# Nanobody mutations against a flavobacterial SAM-dependent methyltransferase

Target, a SAM-dependent methyltransferase from Flavobacteriia (possibly a single domain): MGNLSSITYESHKRNTDPEWMDDPKLDEVTLQHAVDDINTVNNLLGGFKFMLQAVKKEVSKHPDQALVIVDAGCGDGEMLRYLEAHLNRENISFLGLDFAARSIEKARNKSEGLSRLSFRESDILQTNPAELQCDILISSLTMHHFDDEEIVSFLSKFKEITTKSIIINDLHRHRIAFLFFKYISPIFIKHEISKHDGLISIASGFKGRDFKKYAAAIGVKNDRWTWKWSFRFIWIIPIDERKN

Starting binder, a 125-residue nanobody: EVQLVESGGGLVEAGGSLRLSCVASGLTVSSYSMAWFRQVPGQEREFVSHINIGGDRTYYADSVKGRFTISRDNAKNAMYLQMNELKPDDTAVYYCAAYKYPVALWSDEDFYDFWGQGTQVTVSS

Co-folded model of the target and the binder:
Amino acid sequence: MGNLSSITYESHKRNTDPEWMDDPKLDEVTLQHAVDDINTVNNLLGGFKFMLQAVKKEVSKHPDQALVIVDAGCGDGEMLRYLEAHLNRENISFLGLDFAARSIEKARNKSEGLSRLSFRESDILQTNPAELQCDILISSLTMHHFDDEEIVSFLSKFKEITTKSIIINDLHRHRIAFLFFKYISPIFIKHEISKHDGLISIASGFKGRDFKKYAAAIGVKNDRWTWKWSFRFIWIIPIDERKN
Amino acid sequence: EVQLVESGGGLVEAGGSLRLSCVASGLTVSSYSMAWFRQVPGQEREFVSHINIGGDRTYYADSVKGRFTISRDNAKNAMYLQMNELKPDDTAVYYCAAYKYPVALWSDEDFYDFWGQGTQVTVSS
């Protein structure tokens, strides 16, 4: 494992270094520790609640419609299980998509008995839009893993397959969050992979100018983002209902 | 108990038309995601068409777009596939399929829980 002091933070550009948990050769125990730490931090910092609030608002615009929600980068499915439990709408189904087959296997195992949730290993960029469409697309803590060009490609695809809105919950790139994590997190986070990847994740996060750049690249002007106290953004991209 | 029964298949000359019907019992067609699939023996099952729960959106495989029309009749609890300008390549057993919830990946046959027995369509050249 590398030296934590070698990880750089720059306010003007996103860090693009790979996270250790992205290594396909990583052992299952270490990966499980990293995933558990991420889920714990996300829950404590309100990450699930912020997404739920945004989704509830969008769903409420369509009170009698059957809706499908896609989670791009669903991991082990905890966000979708959270939404299923709290949206209180029986006519909503959920599909989780992720590159990692082992994440999808875990998502299926943890979601047994939840008939409205389904999961597929998928490279969403390769999907035929004649075969995939959703009403609301969400993505949480996923986009910061990609460089700007890749993000524009994903957002273009998301726009193509989504009929109502796209909701992205991801990290705010900020020096205070980086320094706080660097110096304070070792008191509470013990696994080296979680400390390393946490710093890269913050340095790979977003500023408002990044969203402005991406929105311009995909031809969207009516998007909005909201900053949250835990150094998170909720970015909402409404879809024009007349696109067909 | 859910049952889907297809009918309306048969032999038709190229360029002709057929209308397939799928009558449901044990489910309400307007409350389910509904689809048509087709299969040539020895080949994988192929997506043909899908109609969403609201009925306001319809989807088609590229090979049939513009020639086939999916519809439903809620009073008869039935789904239909109007097939025009039929080609020999459309020869297959056609199945109707149903799923209780909205579907994002309508061409993925593994989503659909209920299937009919199929009806043969043969298009002669």

The site combined target strand residues, including Val68, Ser93, Leu95 and Arg120, with neighbouring loops, including Ala130 to Gln133. The nanobody reached it through two of its binding loops, CDR2 and CDR3. Numbering is sequential along each chain and follows no antibody scheme.

Nothing was measured in the lab: every structure and every outcome came from computational prediction. Each mutant was made from the current lead, initially the starting binder, and compared with it. All mutations were in the nanobody.

## 1. Position 106

Mutating tryptophan 106 to asparagine in CDR3 left predicted affinity about level, and the lead stood. The tryptophan had lain against the target's Ala130 to Gln133 and hydrogen bonded to the Ala130 backbone. Asparagine kept that bond and the Glu131 contact, and added a backbone hydrogen bond with Glu131, which may have offset the lost ring.

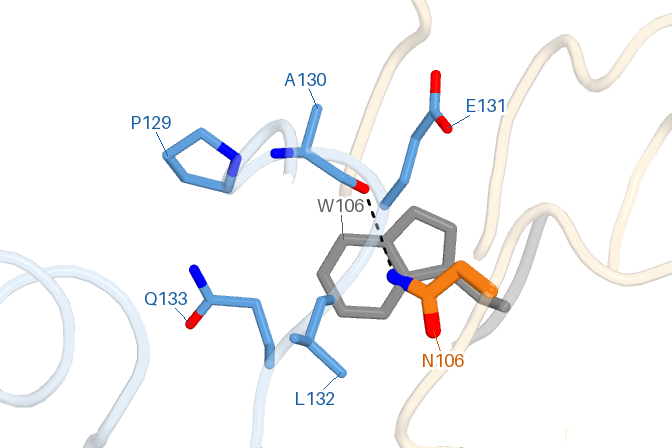
Tryptophan 106 to asparagine beside target Pro129 to Gln133, with the old side chain gray, the new one orange and target residues blue. Here and below, any dashes link polar atoms that lie close in one sampled model; the description keeps to bonds found in a majority of the models.

## 2. Positions 101 and 103

With tyrosine 101 to glycine and valine 103 to isoleucine, both in CDR3, predicted affinity fell sharply. No reliable complex emerged. The tyrosine had rested on the target's Ser93, Ser115 and Arg116 and hydrogen bonded to Ser115, whereas the valine only grazed the target. Glycine removes a side chain and loosens the backbone, making it the likelier cause.

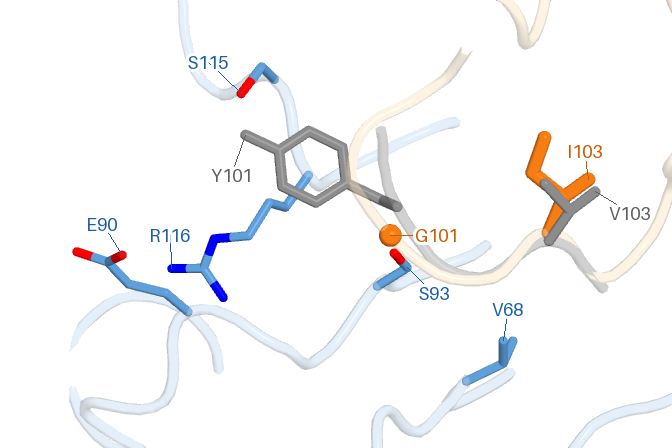
Tyrosine 101 to glycine and valine 103 to isoleucine, with target Val68, Ser93, Ser115 and Arg116.

## 3. Position 111

Changing phenylalanine 111 to tyrosine in CDR3 made little difference to the prediction and was not kept. The ring still met the target's Ser118 but left Arg120, against which the binder's Asp108 now packed. The added hydroxyl found no hydrogen bond partner on the target.

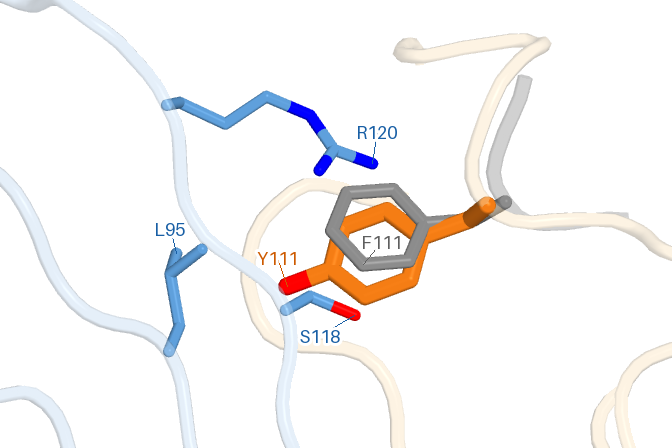
Phenylalanine 111 to tyrosine near target Leu95, Ser118 and Arg120.

## 4. Positions 102 and 108

The CDR3 mutant combining proline 102 to isoleucine with aspartate 108 to glutamine came out far behind in the prediction. Its placement on the target was uncertain. Proline had fitted against the target's Ala66, Leu67 and Val68, with a backbone hydrogen bond to Ser93, and aspartate had formed a salt bridge with Arg120. Losing either the rigid ring or the negative charge could have been responsible.

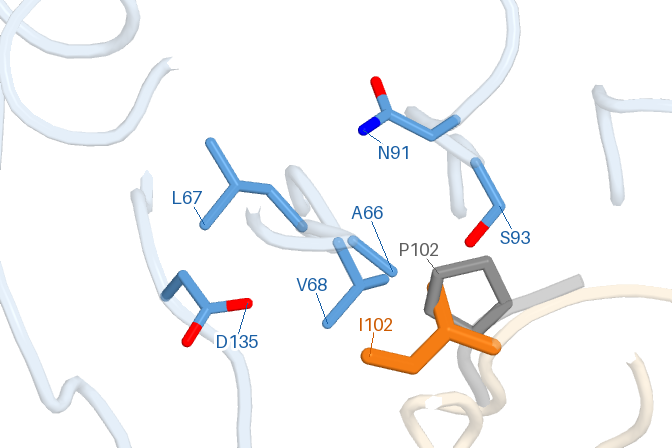
Proline 102 to isoleucine beside target Ala66, Leu67, Val68 and Ser93.

## 5. Position 103

Valine 103 to isoleucine, this time alone, raised predicted affinity, and the mutant became the current lead. Valine had brushed the target's Val68 and Gln133, and isoleucine also brushed Ser93. Such light contacts did not explain the gain. The result did point further to glycine as the problem in mutant 2.

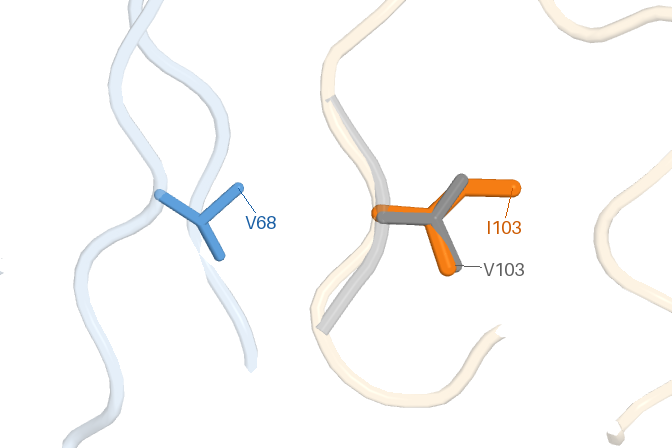
Valine 103 to isoleucine near target Val68.

## 6. Positions 104 and 108

Predicted affinity dropped steeply with alanine 104 to leucine and aspartate 108 to glycine. The CDR3 alanine had sat against the target's Val68 while its backbone hydrogen bonded to that of Gln133. Leucine may have been too bulky for so close an approach, but glycine also removed the charge that paired with Arg120. No dependable structure was available to show what had happened.

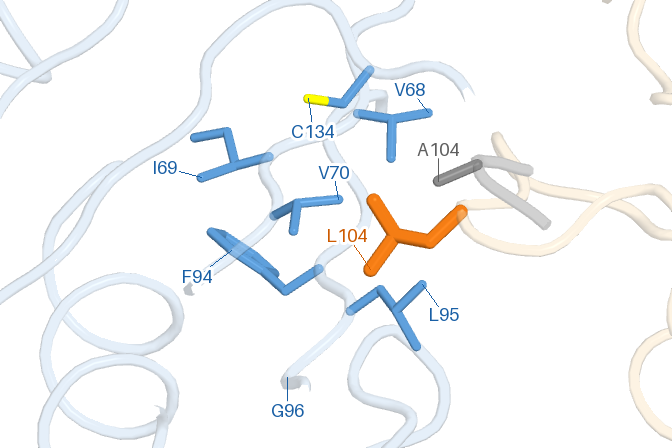
Alanine 104 to leucine, laid onto the earlier design's pose, with target Val68, Val70, Leu95 and Cys134.

## 7. Positions 102 and 104

Pairing proline 102 to alanine with alanine 104 to leucine put the mutant far behind in the prediction. Again the binder had no well-defined position. Both original residues had touched the target's Val68 and made backbone hydrogen bonds across the interface. Since the binder's Asp108 was retained, changes in this short stretch were enough to upset the modelled complex.

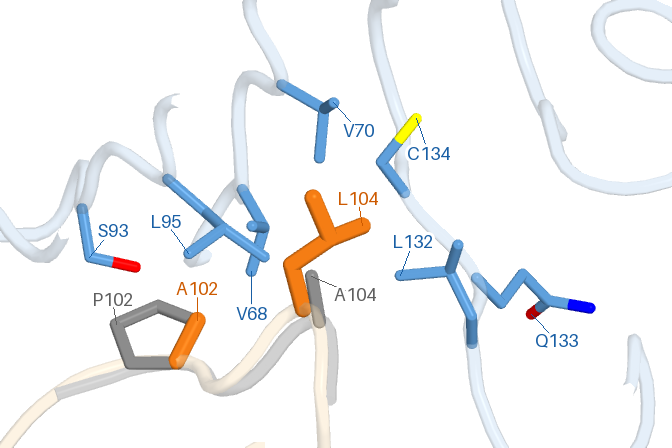
Alanine 104 to leucine and proline 102 to alanine, laid onto the earlier design's pose, with target Val68, Ser93, Leu95 and Gln133.

## 8. Positions 102 and 105

Proline 102 to valine together with leucine 105 to phenylalanine lowered predicted affinity greatly. Valine reproduced the proline's contacts, and phenylalanine reached the target's Leu95 as well as Leu132. Further along CDR3, however, Ser107 lost its hold on the target's Glu131, and the binder's Arg57 traded Thr163 for a salt bridge with Asp135. The loop may have shifted, but the contacts did not account for so large a fall.

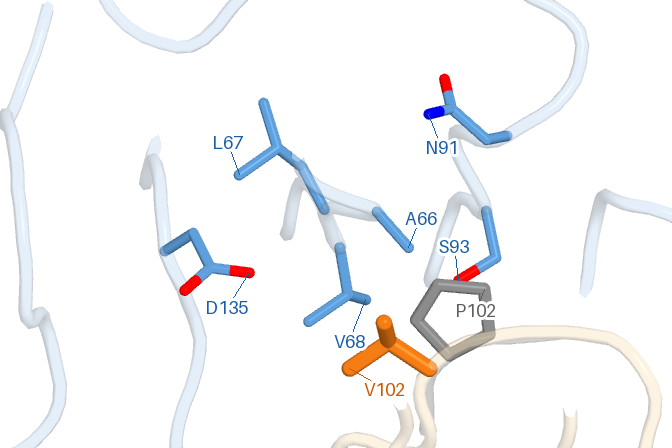
Proline 102 to valine against target Ala66, Leu67, Val68 and Ser93.

## 9. Positions 102 and 107

When proline 102 to tryptophan was combined with serine 107 to lysine, predicted affinity fell a long way. The complex could not be modelled reliably. Tryptophan probably crowded the surface around the target's Val68 that had held the compact proline. Lysine replaced a CDR3 serine that hydrogen bonded to Glu131, and any attraction to that acidic residue did not rescue the pair.

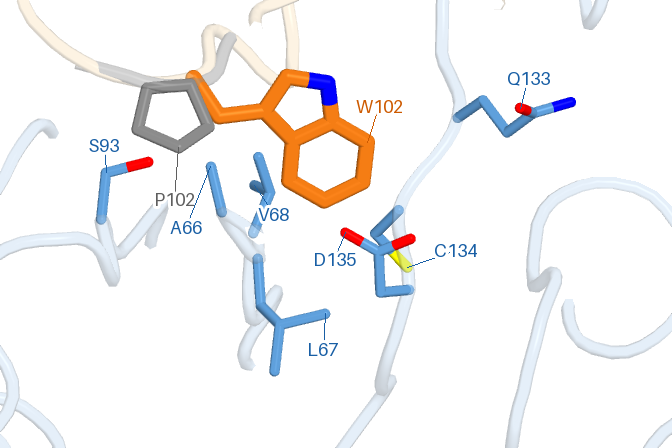
Proline 102 to tryptophan, laid onto the earlier design's pose, with target Ala66, Val68, Ser93 and Asp135.

## 10. Positions 102 and 108

The mutant carrying proline 102 to leucine and aspartate 108 to glutamate finished far behind in the prediction. Glutamate preserved the salt bridge with the target's Arg120. Leucine kept the contacts with Leu67, Val68 and Ser93 but lost Ala66, and the binder's neighbouring Tyr101 came away from Ser115. Suspicion fell on the missing proline, though the longer acid could also have contributed.

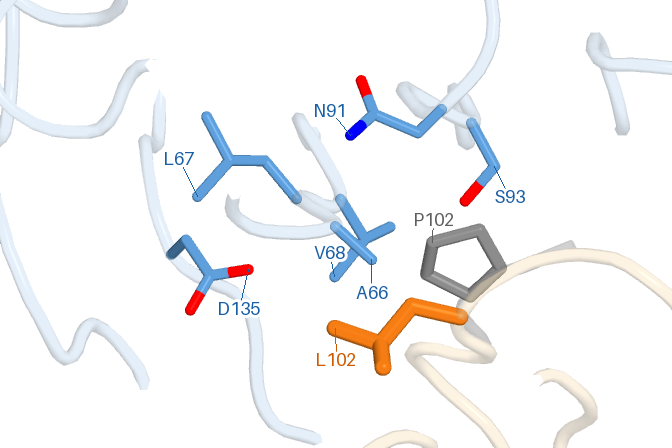
Proline 102 to leucine next to target Ala66, Leu67, Val68 and Ser93.

## 11. Position 102

On its own, proline 102 to asparagine lowered predicted affinity. Asparagine kept the backbone bond to the target's Ser93 and hydrogen bonded to the Ala66 backbone, but gave up the proline's packing. The binder's Ala104 also left Val68. Every proline replacement had now come out behind, including nonpolar ones in double mutants, suggesting that the ring both fitted this patch and held CDR3 in shape.

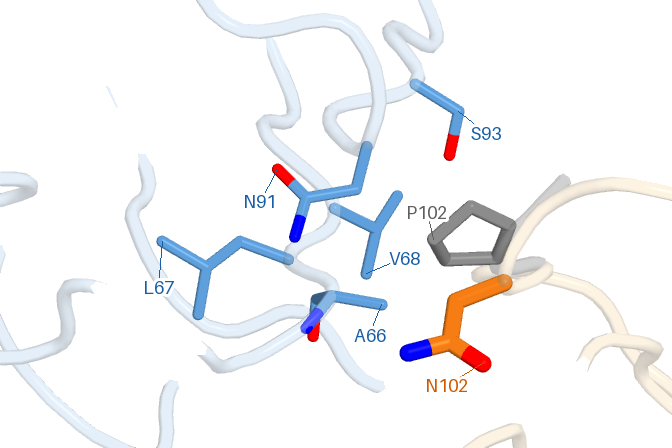
Proline 102 to asparagine alongside target Ala66, Leu67, Val68 and Ser93.

## 12. Position 57

Shortening arginine 57 to serine in CDR2 left the mutant behind in the prediction. Arginine had hydrogen bonded to the target's Gln133 and leaned on Thr163, while serine made no lasting contact. The long side chain's reach apparently outweighed any repulsion from the target's nearby Lys164.

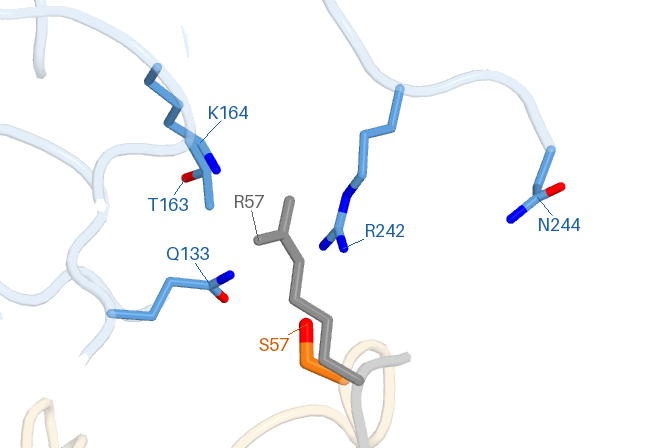
Arginine 57 to serine near target Gln133, Thr163 and Lys164.

## 13. Position 106

Tryptophan 106 to threonine brought a large fall in predicted affinity. Only a backbone hydrogen bond with the target's Glu131 held this position, and the binder's Ala104 lost contact with Val68. Unlike asparagine in mutant 1, threonine neither bonded to Ala130 nor packed against Glu131. Its short, branched side chain seemed unable to engage this loop.

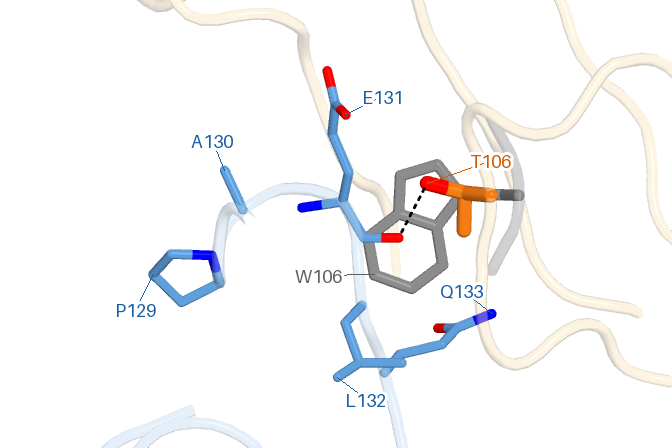
Tryptophan 106 to threonine beside target Pro129 to Gln133.

## 14. Position 107

Predicted affinity was essentially unchanged by serine 107 to alanine, so the current lead stayed. Alanine still touched the target's Glu131 but could not hydrogen bond to it. That bond evidently added little, perhaps because water can satisfy a glutamate about as well.

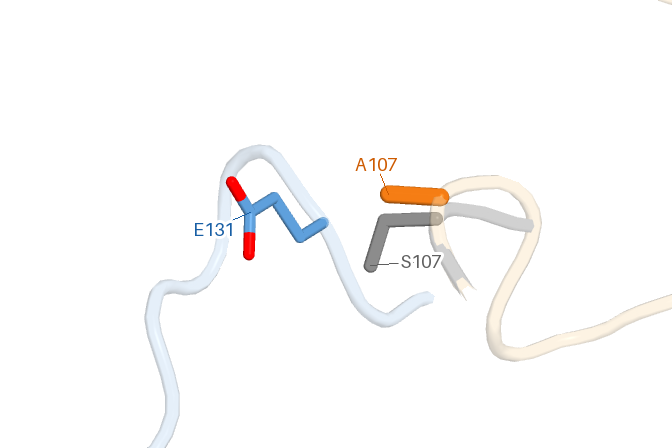
Serine 107 to alanine next to target Glu131.

## 15. Positions 101 and 106

With tyrosine 101 to leucine and tryptophan 106 to phenylalanine, predicted affinity rose sharply, and this mutant became the current lead. Leucine gave up the target's Ser115, kept Arg116 and settled against Asn91 and Ser93. Phenylalanine still covered Ala130 to Gln133, exchanging the hydrogen bond to Ala130 for a backbone one with Glu131.

The binder's framework also joined in, with Phe47 against the target's Glu131 and Asp62 hydrogen bonded to Asn128, while its Tyr59 lost a hydrogen bond to Gln133. The smaller nonpolar side chains may have let the nanobody seat more closely, but neither mutation was tested alone.

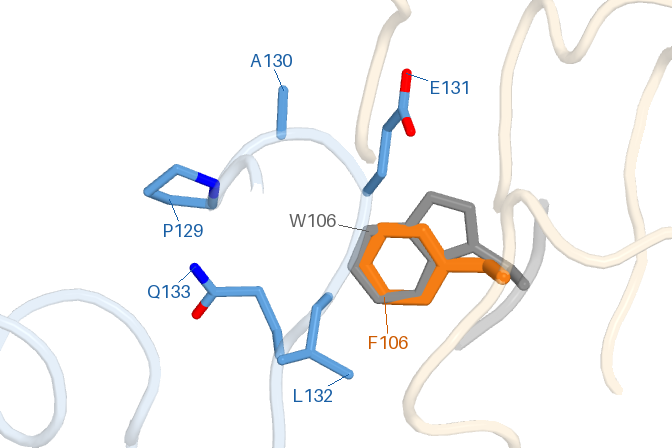
Tryptophan 106 to phenylalanine along target Pro129 to Gln133.

## 16. Position 59

Trimming tyrosine 59 to alanine in CDR2 gave about the same predicted affinity, and the mutation was not carried forward. The ring had rested on the target's Gln133, whereas alanine only skimmed Ala130. The binder's Phe106 lost Leu132, and its Arg57 gained a salt bridge with Asp135, which may have compensated.

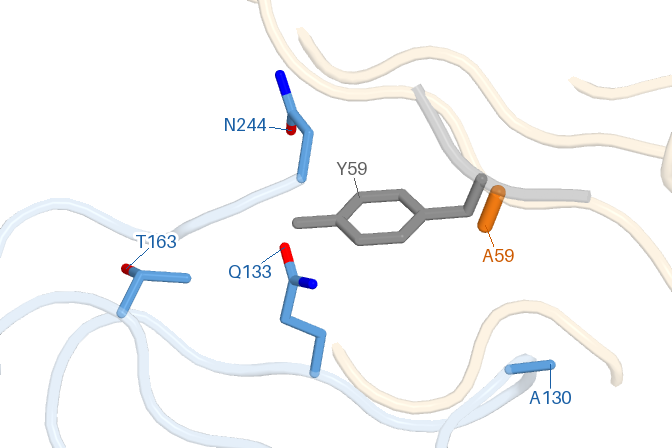
Tyrosine 59 to alanine near target Ala130, Gln133 and Thr163.

## 17. Positions 58 and 104

Threonine 58 to serine with alanine 104 to valine came out far behind in the prediction. No trustworthy binding arrangement was found. The CDR2 threonine had bonded to the target's Asn244 through its backbone, which serine could in principle also do. Alanine had nestled against Val68 and Leu95, so crowding by valine seemed the likelier cause, consistent with both mutants carrying Leu104.

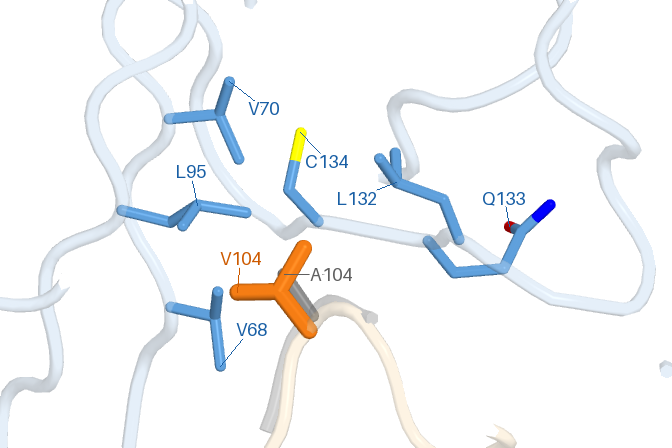
Alanine 104 to valine among target Val68, Val70, Leu95 and Gln133.

## The final design

Mutant 15 was the best overall, carrying valine 103 to isoleucine, tyrosine 101 to leucine and tryptophan 106 to phenylalanine. It came out far ahead of the starting binder in the prediction, with a confidently modelled interface.

Final sequence: EVQLVESGGGLVEAGGSLRLSCVASGLTVSSYSMAWFRQVPGQEREFVSHINIGGDRTYYADSVKGRFTISRDNAKNAMYLQMNELKPDDTAVYYCAAYKLPIALFSDEDFYDFWGQGTQVTVSS

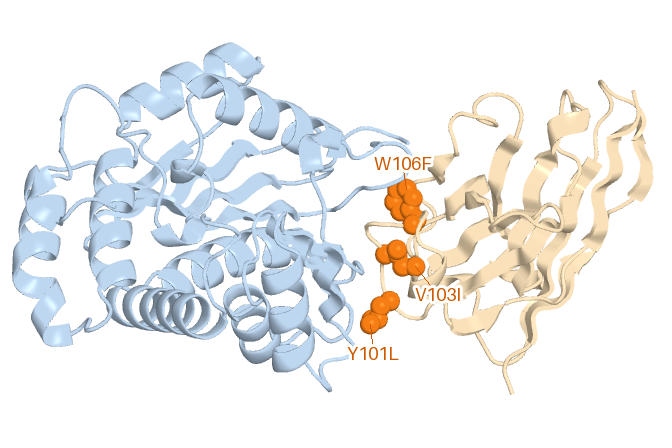
The whole final complex, with the target pale blue, the binder pale orange and side chains that differ from the start as orange spheres.

## What this target wants

The predictions favored a compact, largely nonpolar CDR3 core. Pro102 fitted the target's Ala66 to Val68 and Ala104 fitted Val68 and Leu95, with their backbones bonded to Ser93 and Gln133 respectively. Isoleucine was preferred to valine at 103. The best design paired Leu101, against the target's Asn91, Ser93 and Arg116, with Phe106 along the Ala130 to Gln133 loop, where asparagine was tolerated but threonine was not.

Around that core, the predictions favored the long Arg57, which finally reached the target's Thr163 and the Arg242 backbone. The binder's Leu105 met Leu132 and its Asp108 paired with Arg120, though neither was changed alone. Positions 59, 107 and 111 each tolerated a substitution without gain.

The predictions argued against replacing Pro102, shortening Arg57 to serine or placing threonine at 106. Glycine at 101 and anything larger than alanine at 104 also looked best avoided, although that evidence came only from double mutants.